Recognition of a Bdellovibrionales Nif11 domain by a nanobody

A methionine lay midway along the helical face of the site, with leucine and isoleucine beside it and acidic residues nearby. The target was a Nif11 domain-containing protein from a Bdellovibrionales bacterium, and the binder was a nanobody, numbered here sequentially along its chain.

Target sequence: MESQSQEQNLSPSPFAVQDFYSELATRVSGYNAKLILDMALIEVGFDFTEVSAEEKKLNCDEAKNLCLELIKQGGPAFQVGKNLYHQIQ

Starting nanobody: QVQLQESGGGLVQAGGSLRLSCAASGRTFSITSMGWFRQAPGKEREFVAAIRWSGDITNYADSVKGRFTISRDNAKNTVYLQMNSLKPEDTAVYYCAALARTRDGDYEPYWGQGTQVTVSS

Predicted complex (target, then binder):
């Protein structure tokens, strides 16, 4: 009962991976946005086996974990993670 | 500030091997991870492999798992990408990348200039 505690919320979030890229790219160059995002995806255990990672829709747990990693990185990533996190709840 | 310099690219036959190197200089103690990305003509830049500086945790794109190996030499501030069983589909410019902490504690991205890998059939 208590073991999961909402850890796996598989409901769709409003975001695909592309949305995170687009928000980062408003603040840094597209190349830096790609580097930041892909390294954050690795940190949260994102699987790159999908047909198109950019179009992949994120469930709520995936989107929240990615936001939290961006917040941890600070700088322009912090702002993206913070802003998008608010939109998942 | 971190500077990255790739080497080891070139022309190779399908089935062959290459080893890319990326030497880091500058504030190398601040690096938290390094990796490789590639960009084929007309395509978006894509992740290939990365290594976390602490703990030696590695990750690979599915398209290269089992064929490519990322490794590092901390004494030389260098990462390597050993590329085996190369396919024409691996043809791309390969970019070294790093994340490093600034003096303010934020993470900042750095890129090398890229090295061309061409795999002929």
């Amino acid at each position: 009962m208590e073991s999961q505690s909402q850890e796996q919320n598989l409901s769709p979030s409003p975001f695909a991976v592309q949305d995170f890229y687009s928000e980062l790219a408003t603040r840094v160059s597209g190349y830096n946005a790609k580097l930041i995002l892909d390294m954050a995806l690795i940190e949260v255990g994102f699987d790159f086996t999908e047909v198109s990672a950019e179009e992949k829709k994120l469930n709520c747990d995936e989107a929240k974990n990615l936001c939290l990693e961006l917040i941890k990185q600070g700088g322009p990533a912090f702002q993206v993670g913070k802003n998008l996190y608010h939109q998942i709840q | 500030q971190v500077q990255l310099q790739e080497s080891g690219g070139g022309l190779v036959q399908a089935g062959g091997s290459l080893r890319l190197s990326c030497a880091a200089s500058g504030r190398t103690f601040s690096i938290t991870s390094m990796g490789w990305f590639r960009q084929a003509p007309g395509k978006e830049r894509e992740f290939v492999a990365a290594i976390r500086w602490s703990g030696d945790i590695t990750n690979y794109a599915d398209s290269v798992k089992g064929r490519f190996t990322i490794s590092r030499d901390n004494a030389k501030n260098t990462v390597y990408l050993q590329m085996n069983s190369l396919k024409p589909e691996d043809t791309a410019v390969y970019y070294c990348a790093a994340l490093a902490r600034t003096r303010d504690g934020d993470y900042e991205p750095y890129w090398g200039q890229g090295t061309q890998v061409t795999v002929s059939s």

All structures were predicted, and every outcome was computed from the modelled interface rather than measured. Each variant was made from the best design at that point, called the parent sequence.

1. The R52V, Y107Q, P109I variant was predicted to be a worse binder than the parent sequence. In the parent, R52 of CDR2 formed a salt bridge with target E43. In CDR3, Y107 paired its backbone with target Q73, and P109 rested on target N32, L35 and I36. The variant had no reliable pose, and no single mutation could be blamed.

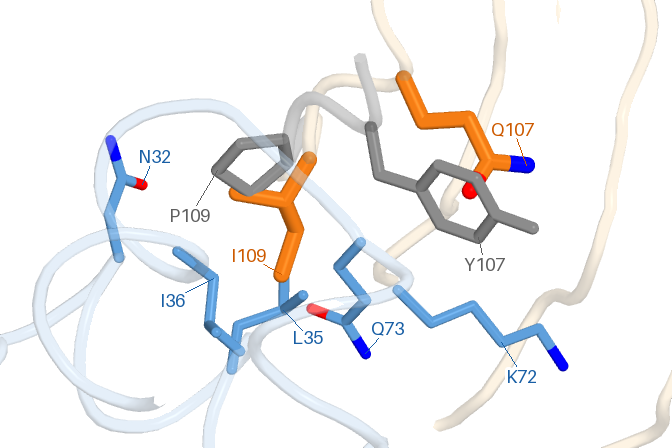
P109I and Y107Q, overlaid on the parent pose near target N32, L35, I36 and Q73, with old side chains gray, new ones orange and target residues blue. These views use one predicted model apiece and draw its polar contacts as dashes; some don't hold up in repeat predictions, and the text doesn't count them.

2. In the A97I variant, predicted recognition of the target was poorer than in the parent. The methyl group of A97, at the base of CDR3, had lain against target L35. Isoleucine gave no dependable pose, suggesting too little room for a larger, branched side chain.

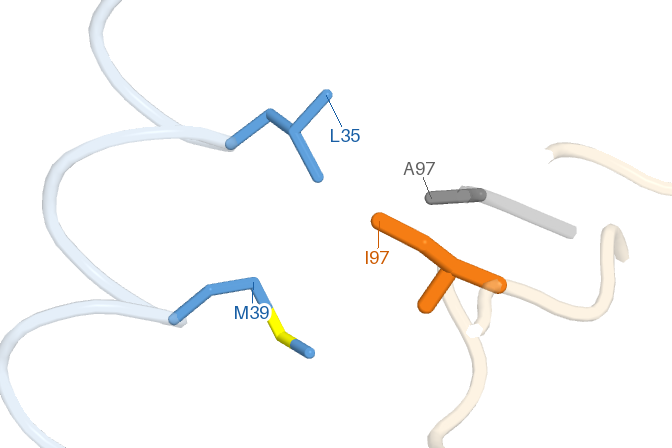
A97I beside target L35 and M39.

3. Following M34T, R103S and P109F, the nanobody was expected to bind less tightly. M34 of CDR1 had only grazed target M39, and R103 of CDR3 had no consistent partner. The loss of the well-packed P109 was therefore the likeliest cause, although the complex was too uncertain to show this.

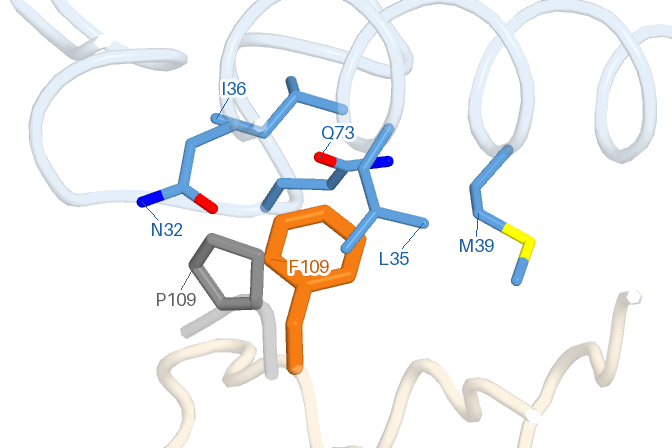
P109F with target N32, L35, I36 and M39.

4. The P109L variant was a worse binder than the parent in the prediction. Leucine preserved nonpolar character opposite target L35 and I36, yet no convincing complex emerged. Proline's compact ring, or its restraint of the CDR3 backbone, probably mattered more than hydrophobicity alone.

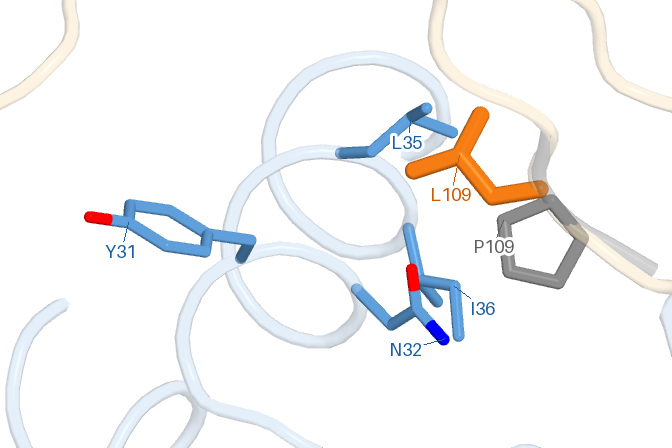
P109L, overlaid on the parent pose near target N32, L35 and I36.

5. In the A98H, D106E variant, modelled recognition was about equal to that of the parent. Both CDR3 residues at position 98 merely brushed target L35. The longer E106 stayed against target G74 but lost aspartate's hydrogen bond to the G75 backbone. Elsewhere, binder S33 gained a hydrogen bond to target E43 and binder A50 left target M39, so gains and losses may have cancelled. The parent was retained.

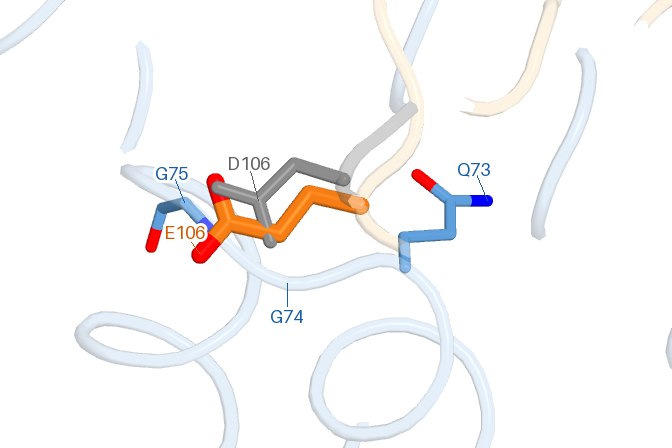
D106E beside target Q73, G74 and G75.

6. Following Y107H, the nanobody was predicted to bind about as tightly as the parent, which again stayed in place. Histidine kept the backbone pairing and packing with target Q73 and added a hydrogen bond to its backbone, while binder D106 lost its bond to target G75. A main-chain interaction would plausibly tolerate this exchange of rings.

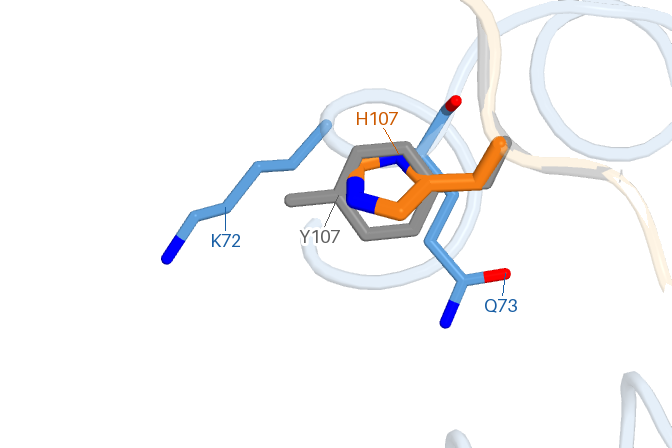
Y107H beside target K72 and Q73.

7. The P109F variant was computed to be a worse binder than the parent. No trustworthy pose replaced the fit of proline against target N32, L35 and I36. Phenylalanine alone was thus enough to do harm, without the accompanying mutations of variant 3.

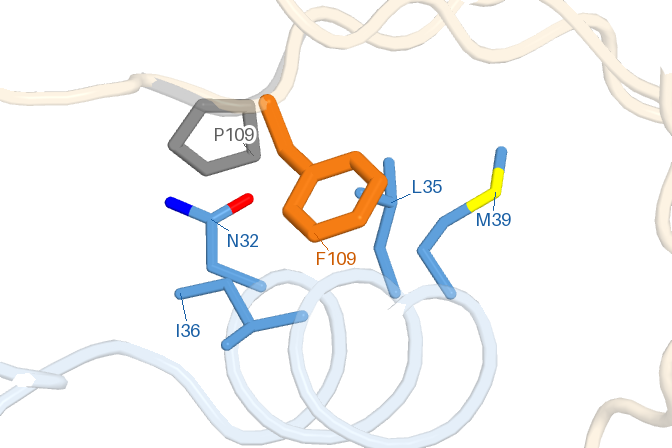
P109F, overlaid on the parent pose near target N32, L35, I36 and M39.

8. In the Y107F, P109D variant, predicted recognition was poorer than in the parent, and the pose was unresolved. Phenylalanine removed the hydroxyl from the residue facing target Q73, while aspartate put a charge where proline had met target L35 and I36. The latter seemed the harsher change, but the two were not separated.

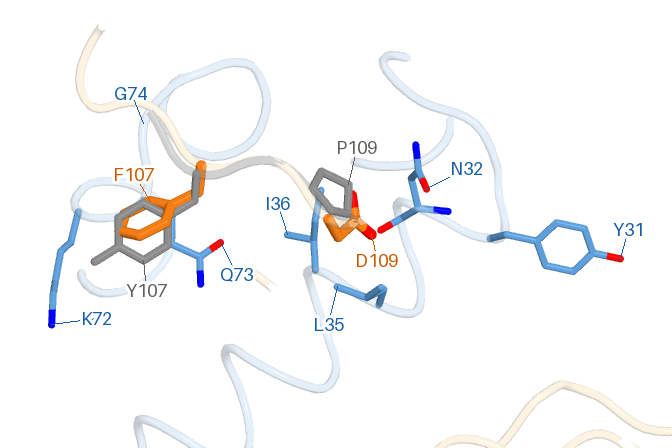
Y107F and P109D, overlaid on the parent pose near target N32, L35, I36 and Q73.

9. Following A98T, L99I and Y110I in CDR3, the nanobody was expected to bind more tightly, and all three were carried forward. L99 had packed on target M39, whereas I99 also reached target L35 and I36. Positions 98 and 110 remained marginal to the interface. Binder S33 and Q39 gained hydrogen bonds to target E43 and Y31, respectively, and binder D62 left target T49. Wider nonpolar coverage was a plausible explanation, though no mutation could be credited individually.

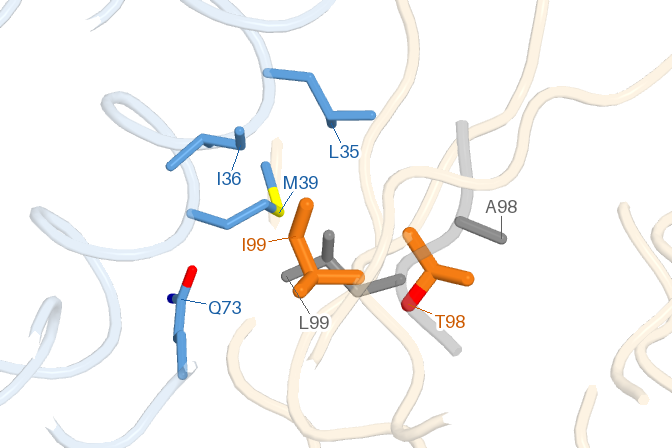
L99I and A98T with target L35, I36 and M39.

10. The R52Q variant was predicted to be a worse binder than the new parent. Arginine had packed on target E43 and hydrogen-bonded to the backbone of I42 and E43. The shorter, neutral glutamine scarcely reached E43, suggesting that this acidic helix end favored a long, cationic donor.

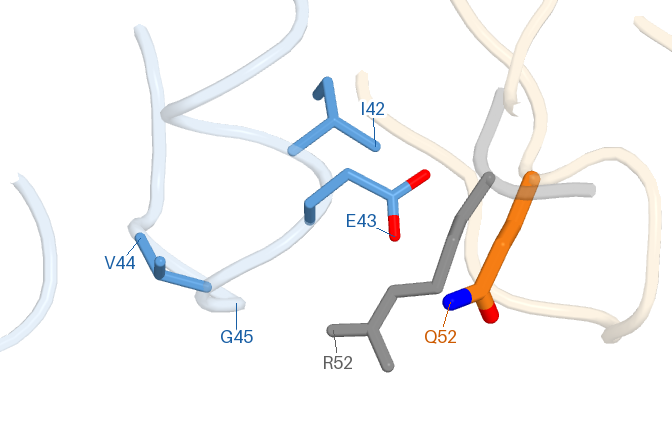
R52Q near target I42, E43, V44 and G45.

11. In the P109F variant of this parent, computed recognition was far poorer. Proline had rested on target N32 and I36, and phenylalanine again left the binding mode uncertain. The remodelled CDR3 had apparently made no room for an aromatic ring.

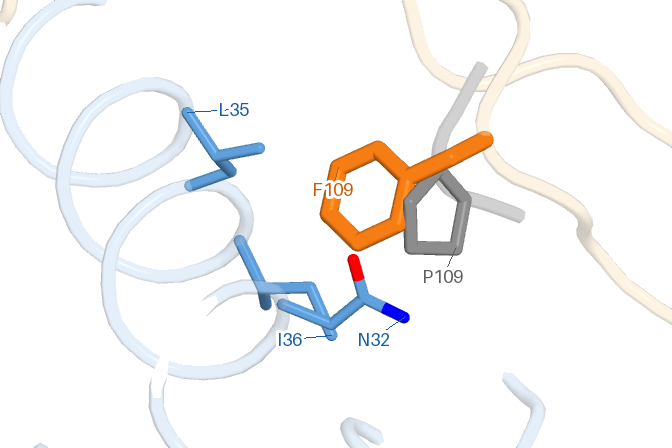
P109F beside target N32, L35 and I36.

12. Following T98A, I99L and P109F, the nanobody was predicted to bind far less tightly. The reversions restored alanine at a peripheral position and removed the isoleucine that spanned target L35, I36 and M39. They did not recover a credible pose, consistent with F109 being unfavorable beside either pair of residues.

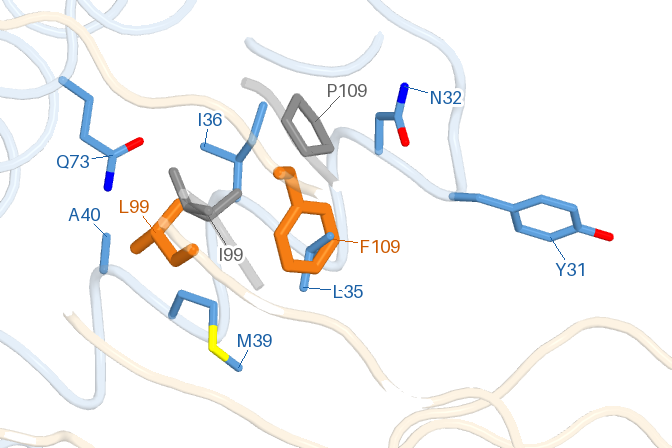
I99L and P109F, overlaid on the parent pose near target N32, L35, I36 and M39.

13. The S33W, D106N variant was modelled as about as good a binder as the parent and was not adopted. Tryptophan in CDR1 kept serine's hydrogen bond to target E43 and added packing on M39, I42 and E43. However, N106 lost the bond to target G75, and binder R52 lost its packing and backbone hydrogen bond with target E43. These losses may have offset the added surface.

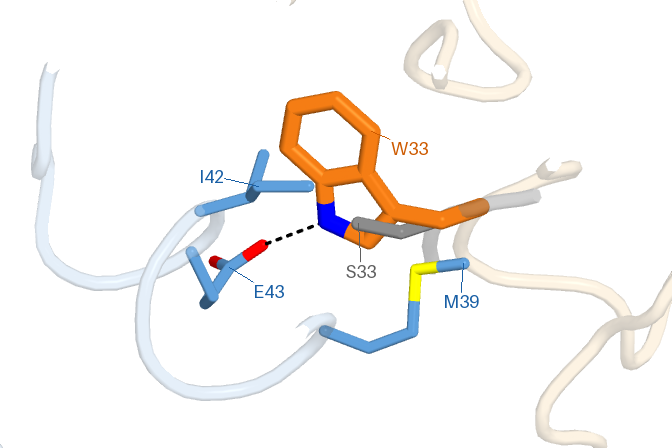
S33W against target M39, I42 and E43.

14. In the T32K variant, predicted recognition improved, and it became the parent. Threonine in CDR1 had hydrogen-bonded to target E43; lysine packed on it instead. A positive charge near target E43 and E69 probably helped, despite the proximity of target K72. Binder F37 gained packing on target M39, binder D62 met the like-charged target E50, and binder R52 lost its bond to the target E43 backbone.

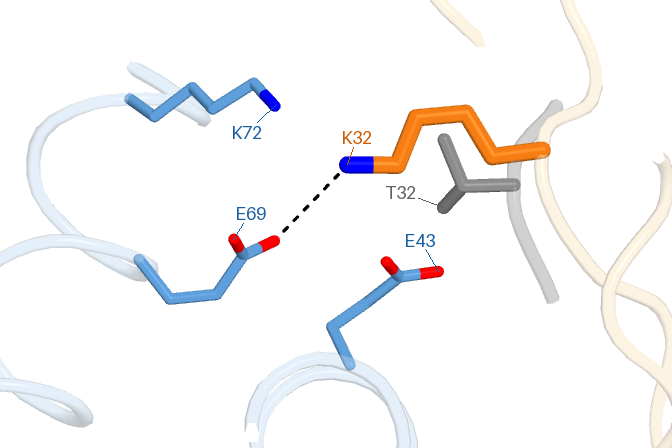
T32K among target E43, E69 and K72.

15. Following I99M, the nanobody was expected to bind more tightly, and the mutation was kept. Methionine touched the same target residues, L35, I36 and M39, so these contacts did not explain the gain; its flexible chain may have fitted them better. Among other shifts, binder F47 and I57 gained packing on target D38 and I42, respectively, and binder D62 no longer brought its charge close to target E50.

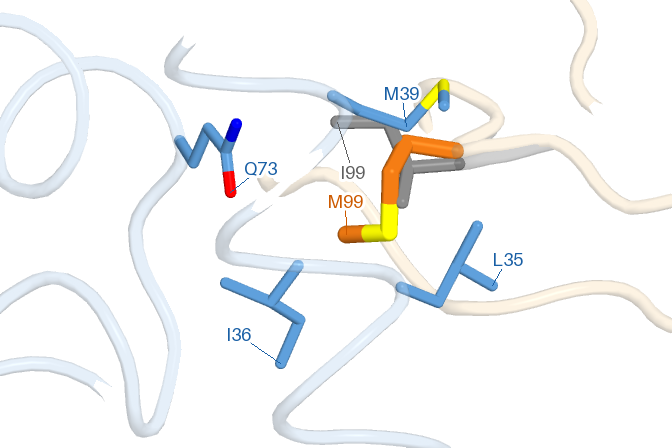
I99M against target L35, I36 and M39.

16. The K32R, G35L variant was predicted to be a better binder than the parent, and both CDR1 mutations were retained. In that parent, K32 formed a salt bridge with target E69; arginine bridged both E43 and E69, while remaining near target K72. G35 had hardly touched target M39, but leucine packed on M39 and I42. Binder S33 also gained packing on target M39, whereas binder F37 and I57 lost theirs on target M39 and I42. Charge pairing and the filling of a nonpolar gap could each have contributed.

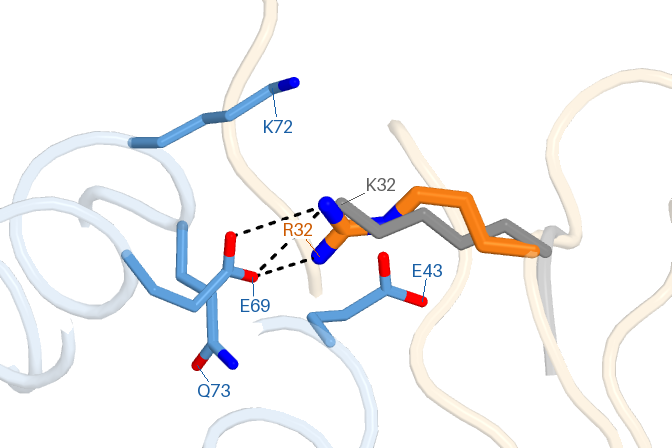
K32R among target E43, E69, K72 and Q73.

The best design overall was variant 16, which carried T32R, G35L, A98T, L99M and Y110I. Its interface was modelled with confidence, and it was predicted to bind far better than the starting nanobody.

Final nanobody: QVQLQESGGGLVQAGGSLRLSCAASGRTFSIRSMLWFRQAPGKEREFVAAIRWSGDITNYADSVKGRFTISRDNAKNTVYLQMNSLKPEDTAVYYCATMARTRDGDYEPIWGQGTQVTVSS

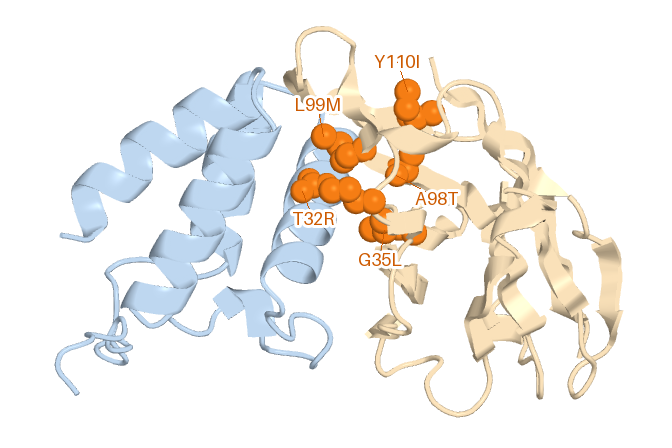
The final complex, with the target pale blue, the nanobody pale orange and side chains that differ from the start as orange spheres.

The predictions favored nonpolar cover for target L35, I36, M39 and I42, supplied by methionine at binder position 99 and, in combination with R32, leucine at 35. Framework residues F37, R45, F47 and W111 extended the interface over target Y31, K34, L35, D38, F48 and T49. At the acidic edge, long basic side chains were preferred: binder R32 for target E43 and E69, and binder R52 for the backbone of target I42 and E43.

Binder positions 106 and 107, facing target Q73 to G75, appeared more permissive, with tyrosine or histidine serving at 107. The close fit against the helix favored a small alanine at binder position 97 and proline at 109. The changes to avoid, by these predictions, were added bulk at 97, a shorter neutral residue at 52 and, above all, replacement of P109.